Swaps in a minibinder against a DUF4442 domain-containing protein

The target was a DUF4442 domain-containing protein from Flavobacteriales: MSNYKYRIFMLFKLPAAWLMGVKVSMINNSSCICTLKYRWINQNPFKSIFWAAQGMAAEFATGVLLMREIELSNKNISMLLVDLEGNFTKKAIGKISFKCDKGLMIKEEVSSLNSQKTKSTIWIDSIGIDETGQEVSKFKFNWSILLKK

The starting minibinder was: GVYIKSIDVTEDGNTINIEIRLKSYDADTPLIYLLLAIEILIDPDDDGITYKIRVIKEYENEDEILEKLN

Modelled complex:
Amino acid sequence: MSNYKYRIFMLFKLPAAWLMGVKVSMINNSSCICTLKYRWINQNPFKSIFWAAQGMAAEFATGVLLMREIELSNKNISMLLVDLEGNFTKKAIGKISFKCDKGLMIKEEVSSLNSQKTKSTIWIDSIGIDETGQEVSKFKFNWSILLKK
Amino acid sequence: GVYIKSIDVTEDGNTINIEIRLKSYDADTPLIYLLLAIEILIDPDDDGITYKIRVIKEYENEDEILEKLN
Repeated sequence: MSNYKYRIFMLFKLPAAWLMGVKVSMINNSSCICTLKYRWINQNPFKSIFWAAQGMAAEFATGVLLMREIELSNKNISMLLVDLEGNFTKKAIGKISFKCDKGLMIKEEVSSLNSQKTKSTIWIDSIGIDETGQEVSKFKFNWSILLKK
Repeated sequence: GVYIKSIDVTEDGNTINIEIRLKSYDADTPLIYLLLAIEILIDPDDDGITYKIRVIKEYENEDEILEKLN
């Protein structure tokens, strides 16, 4: 468990994601990888990971990068997920890695908020890759952010 | 409060498109958690069937919600 503070955050703030087994395996300035293993609690009847459980891991990979950039900016910015799209091409079996590599784009958008531009909406991708290196799903999350007074 | 406003299913070749519109009055529950209650059973496999699920959450007072969030 490389990033235990995110497990603690999930337990208290996102208990369903904690229960489904969402974990952060890597995070830096540009990217985040969240993992999710197939388990009985997150399955569908086809013995693969339920679509919305995949969404939790994928969303957290995008949301944690956005939260991190907001914190680093020292601006009073709120964030709200308003829209999402998921594309599912392969059964999610075993351990799935959901990667968001849009940290630079997120930093630029957060930096752009000021007294003249207080609101923005951004689509941020997260791609789920299985242990064979194949894409099982791709998510796009539309985040609305607002610089508060 | 959140409720399902509509669900539309279409087929386009080997892709099944599912569009879910949700109506929300607040942001107390994260959007992705609400989707756990929406039991859409998909079985993507090597037969070339893919699924595209779009979820649109309509906030009537989005700016007010954003102002109140931490």

All structures and binding effects described here were predicted by computation, and none was measured.

1. What L31→M and P44→S did to predicted binding was weaken it relative to the parent, meaning the best design so far, here the starting one. In the binder's first helix, L31 had rested against target L81 and L84, which methionine only grazed. In the binder's loop, P44 had nestled against target F88, T89 and K90 and shared a backbone hydrogen bond with K91. Serine merely brushed K91, so either swap could have been costly.

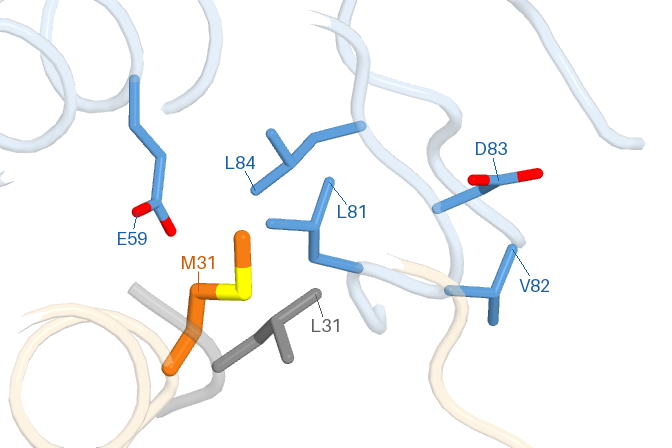
L31→M is shown with the old side chain gray, the new one orange, and target E59 and L81 through L84 blue. These views use one predicted model apiece and draw its polar contacts as dashes; the discussion ignores those that don't recur across predictions.

2. The binder with L41→K and L66→F was predicted to underperform the parent. Loop position 41 traded target P45 for F46, putting a charge beside an aromatic ring. In the second helix, phenylalanine kept leucine's neighbours, including target L80 and L146, and added I145, but its backbone hydrogen bond moved from target S78 to K148. Neither change could be singled out.

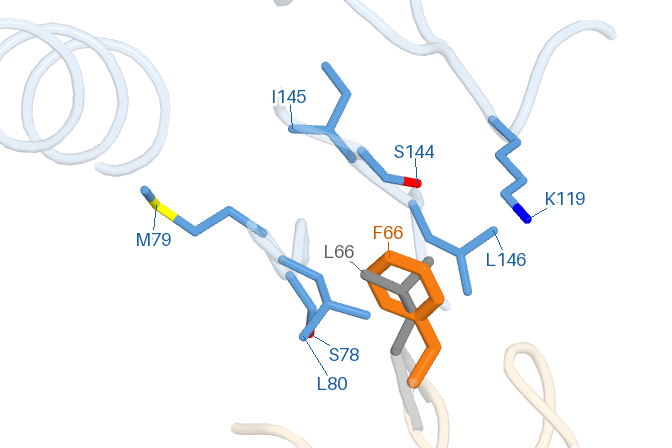
L66→F is shown among target S78, M79, L80, S144, I145 and L146.

3. The computed binding call for Y33→I and Y51→K was a loss. Y33, in the first helix, had hydrogen-bonded to the target backbone at L14, A16 and A17 and leaned on M56, whereas isoleucine made no lasting contact. On the binder's third strand, lysine preserved the backbone bond to target F88 but gave up tyrosine's packing there. Both rings plausibly mattered.

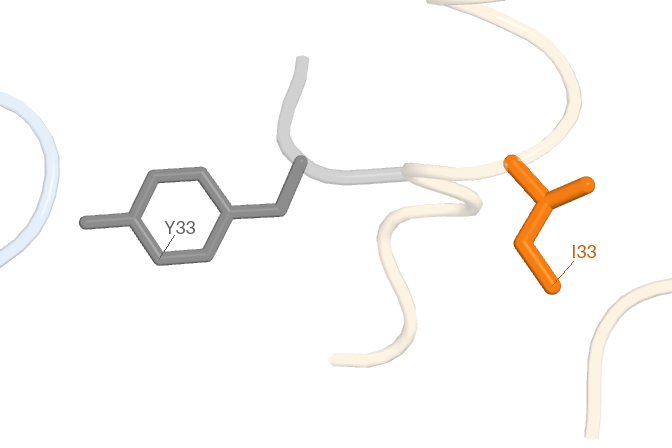
Y33→I is shown with the old binder laid onto the new pose and no target residue near enough to draw.

4. What I32→R and L66→E did to modelled binding was reduce it. Both formed salt bridges, arginine with target E59 and glutamate with target K119. But position 32, in the first helix, left target G55 and M56, while position 66 left target S78, M79 and L80. The new charge pairs apparently could not repay the lost packing.

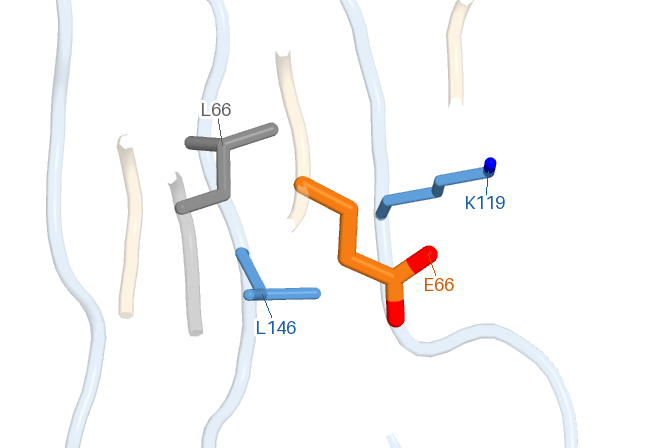
L66→E is shown near target K119 and L146, with the old binder laid onto the new pose.

5. The mutant with P44→Y and L66→W fell short of the parent in predicted binding. Tyrosine stayed beside target T89 through K91 but lost proline's contact with F88 and its backbone bond to K91. Tryptophan sat much as phenylalanine had. Binder D43 and D63 also lost their salt bridges, suggesting that the bulky rings disturbed their surroundings.

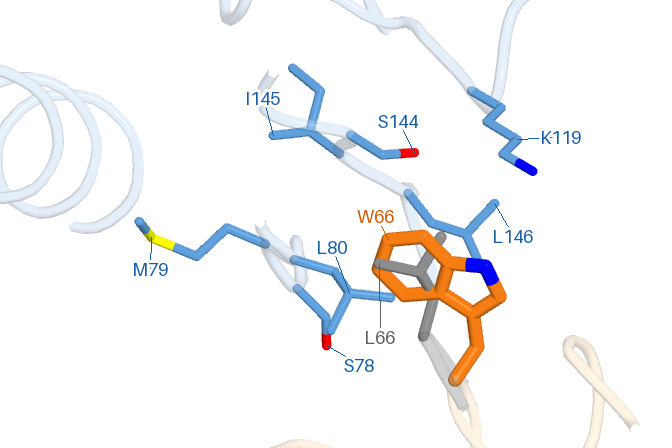
L66→W is shown among target S78, M79, L80, K119, S144 and L146.

6. For L31→V and P44→A, the binding prediction was a loss. Neither smaller residue held a steady contact, leaving behind target L81 and L84 and the stretch from F88 to K91. The salt bridge from binder D43 to target K91 also disappeared. Proline's rigid ring may have helped position this loop, though it was never swapped alone.

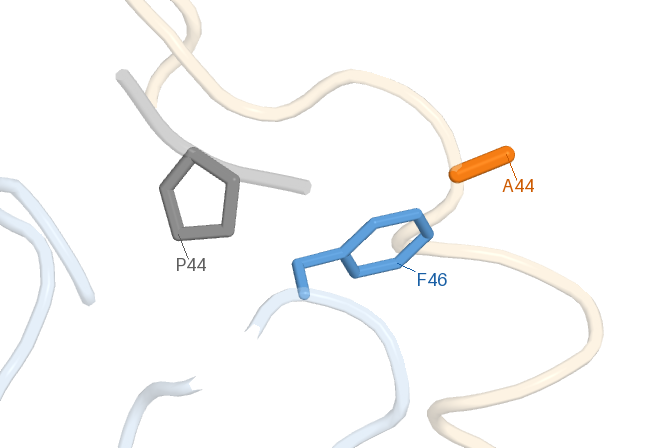
P44→A is shown near target F46, with the old binder laid onto the new pose.

7. What E11→Q and L41→F did to predicted binding was strengthen it, and this mutant became the parent. Position 11, on the first strand, made no stable contact either way. Phenylalanine kept leucine's contact with target P45 and reached F50, while binder I42 gained a backbone hydrogen bond to target N44. An aromatic ring likely suited this nonpolar patch, although E11→Q may have contributed.

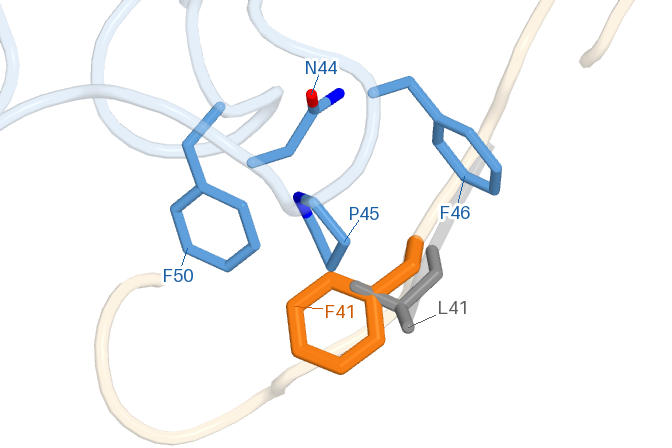
L41→F is shown beside target N44, P45, F46 and F50.

8. The binder with D45→E and E62→D was expected to bind less well than its new parent. The longer loop residue at 45 settled against target K90, which aspartate had only skimmed. In the second helix, the shorter acid at 62 retained the salt bridge to target K119 but lost the hydrogen bond to S144, perhaps for lack of reach.

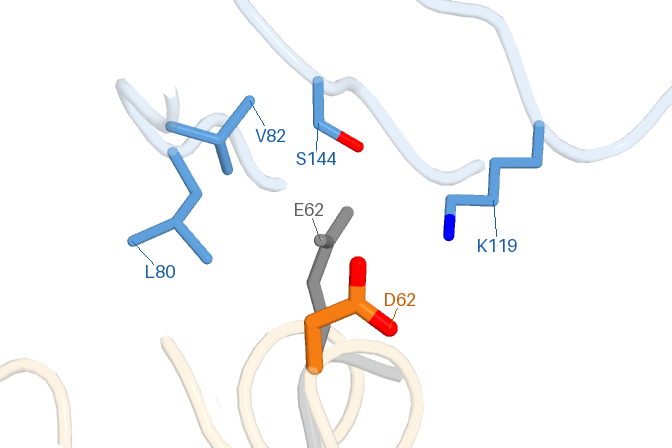
E62→D is shown with target L80, V82, K119 and S144.

9. The computed call for K52→Y and I53→R was a large loss of binding, and the mutant could not be placed reliably on the target. On the parent's third strand, K52 had formed a salt bridge with target E85, while I53 lay against W51 and F88 and bonded to the G86 backbone. Forcing a charge against those target rings was a plausible cause.

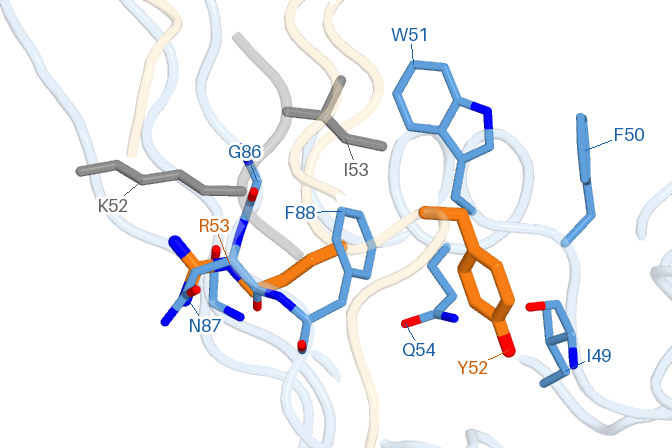
K52→Y and I53→R are laid onto the parent's pose, near target F50, W51, G86, N87 and F88.

10. What D45→E and L69→F did to modelled binding was weaken it. Glutamate again met target K90. Near the binder's end, phenylalanine kept the backbone bond to target K148 but lost leucine's contact with L80. Binder K52 also parted from target E85. Because D45→E appeared in both this mutant and the eighth, it may have shared the blame.

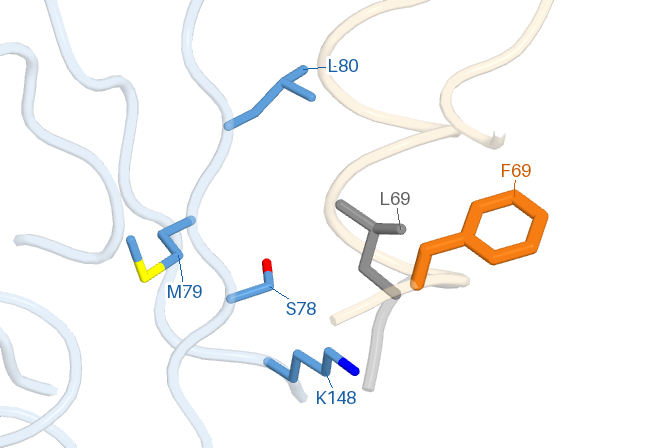
L69→F is shown with target S78, M79, L80 and K148.

11. The mutant with I32→Y and I42→K was predicted to trail the parent. Tyrosine lost isoleucine's hold on target G55, M56 and E59. In the loop, lysine abandoned target W51 and F88 and the backbone bond to N44, only grazing F46. The ring may have been too bulky, and the charge ill-suited to an aromatic surface.

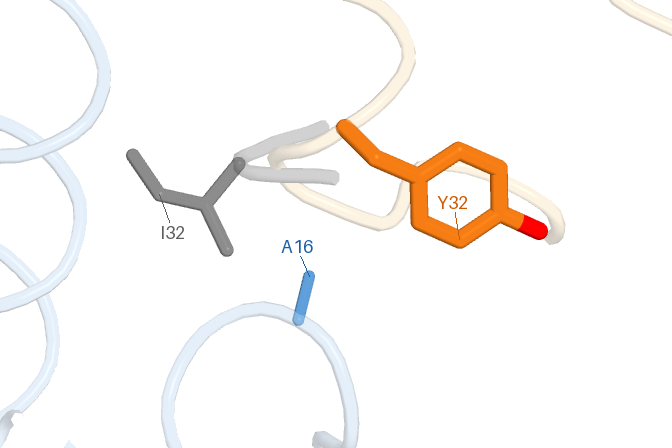
I32→Y is shown near target A16, with the old binder laid onto the new pose.

12. The binding prediction for K52→I and N70→G was essentially no change, so the parent stayed. Isoleucine gave up the salt bridge but still lay against target E85 and added N87. The binder's last residue only brushed target K148 in either form. That bridge thus seemed replaceable, pointing toward I53→R as the likelier trouble in the ninth mutant.

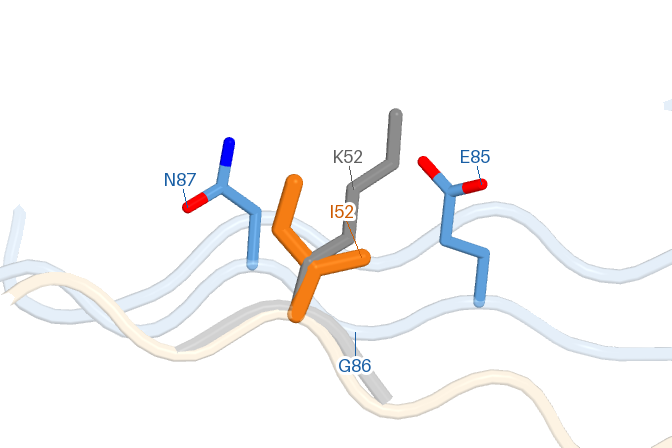
K52→I is shown beside target E85, G86 and N87.

13. What I32→V and Y51→D did to predicted binding was weaken it sharply, leaving no trustworthy model of the complex. Valine shortened a side chain that had reached target G55, M56 and E59, and aspartate put a charge where a ring had met target F88. Lost nonpolar packing was a reasonable guess, with no new contacts to check it against.

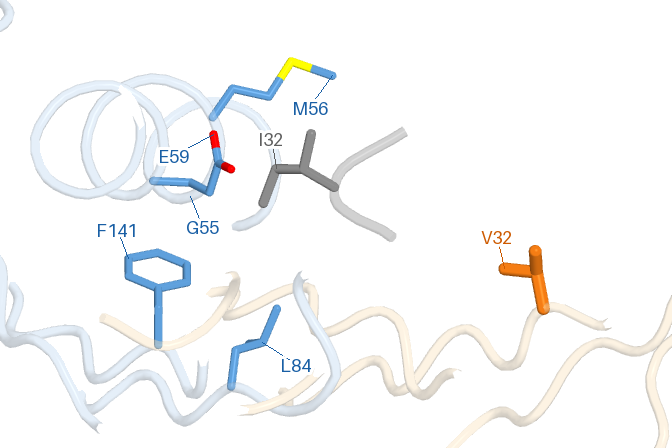
I32→V is laid onto the parent's pose, near target G55, M56, E59, L84 and F141.

14. The binder with I40→V and I42→L underperformed the parent in computed binding. Loop position 40 touched the target only lightly before and after. Leucine still met target W51 and F88 but lost the backbone bond to N44, and binder I32 slipped from target G55 and E59. Side-chain shape in this loop seemed to matter, beyond simple greasiness.

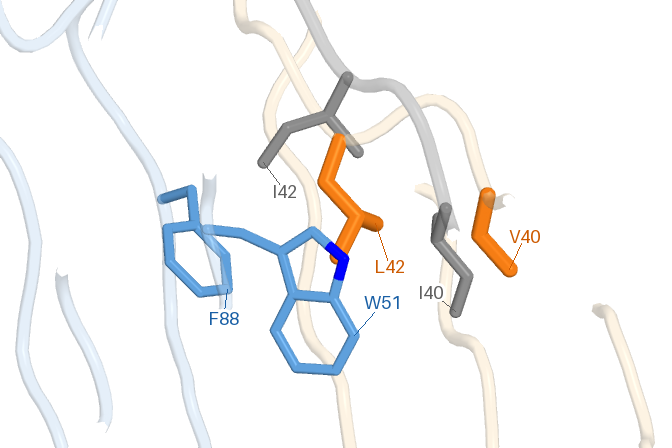
I42→L and I40→V are shown with target W51 and F88.

15. The modelled binding call for P30→E and I38→S was a gain, and both first-helix swaps entered the parent. Proline had made no lasting contact, whereas glutamate lay along target L14, P15 and A16 and hydrogen-bonded to the backbone of A16 and A17. Its carboxylate may have capped exposed amides at the start of that target helix. Serine lost isoleucine's contacts with target W51. Meanwhile, binder Y33 gained target A52 and G55, and binder L31 left target L81 and L84. The helix appeared to have resettled, and neither swap could take sole credit.

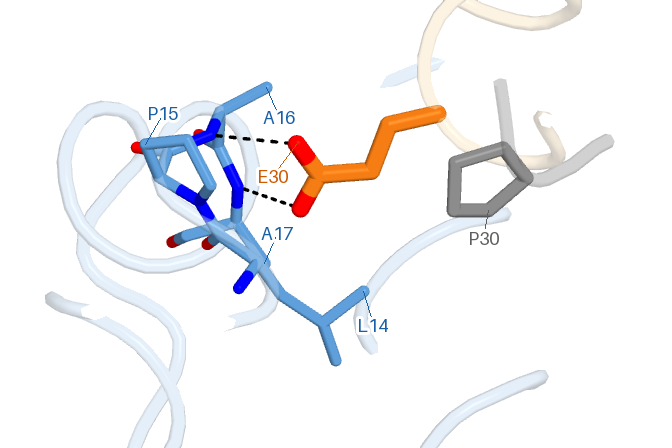
P30→E is shown with target L14 through A17, the old binder laid onto the new pose.

16. What L31→G and K57→M did to predicted binding was leave it about as it was, and neither was kept. L31 no longer held the target, which may explain why glycine was tolerated. On the third strand, methionine preserved lysine's packing and backbone bond with target V82 and added L81 and D83, without evident benefit.

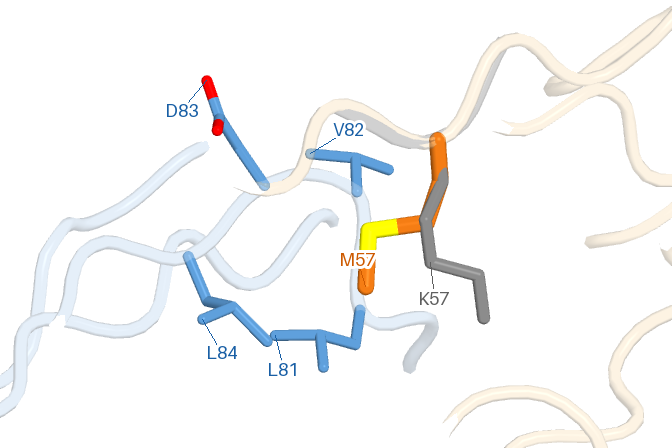
K57→M is shown beside target L81, V82, D83 and L84.

17. The binder with D46→E and T50→S was predicted to match the parent, which was retained. Neither acid at loop position 46 engaged the target steadily. On the third strand, serine met target T89 as threonine had, suggesting that the methyl group was dispensable.

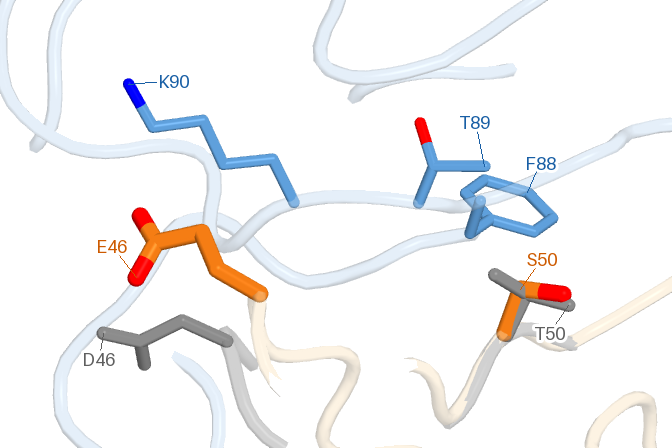
T50→S and D46→E are shown with target F88, T89 and K90.

The best design was the fifteenth mutant, carrying E11→Q, P30→E, I38→S and L41→F. Its interface was modelled with confidence, and it was predicted to bind far better than the start: GVYIKSIDVTQDGNTINIEIRLKSYDADTELIYLLLASEIFIDPDDDGITYKIRVIKEYENEDEILEKLN

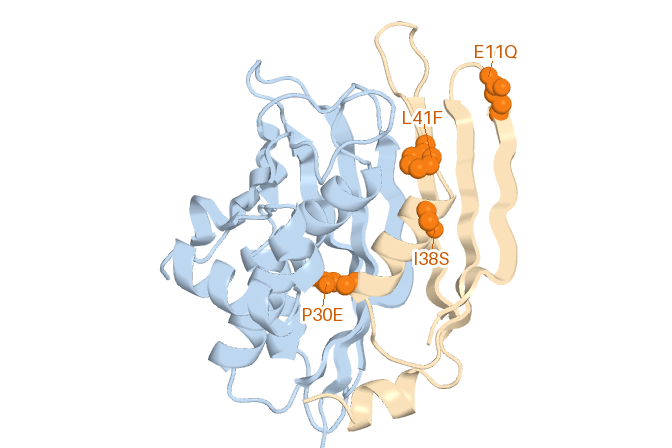
The final complex is shown with the target pale blue, the binder pale orange, and side chains that differ from the start as orange spheres.

The predictions favored a binder whose third strand paired with the target backbone at V82, L84, G86 and F88. Around target W51 and F88, they favored an aromatic side chain at binder position 51 and isoleucines at 42 and 53, with proline at 44 and phenylalanine at 41, the latter reaching target P45 and F50. In the first helix, they favored glutamate at 30 against the backbone of target A16 and A17, and tyrosine at 33 near target M56. Toward the binder's end, they favored leucines at 66 and 69 against target L80, and glutamate at 62 reaching target K119 and S144.

Because swaps came in pairs, each preference remained an inference. Binder positions 46, 50, 52, 57 and 70 each tolerated a change, as did 31 once it had left the interface. The predictions argued against replacing binder I32 or P44, enlarging L66 or L69 into aromatic rings, and putting charges at the nonpolar contacts of positions 41, 42, 51, 53 and 66.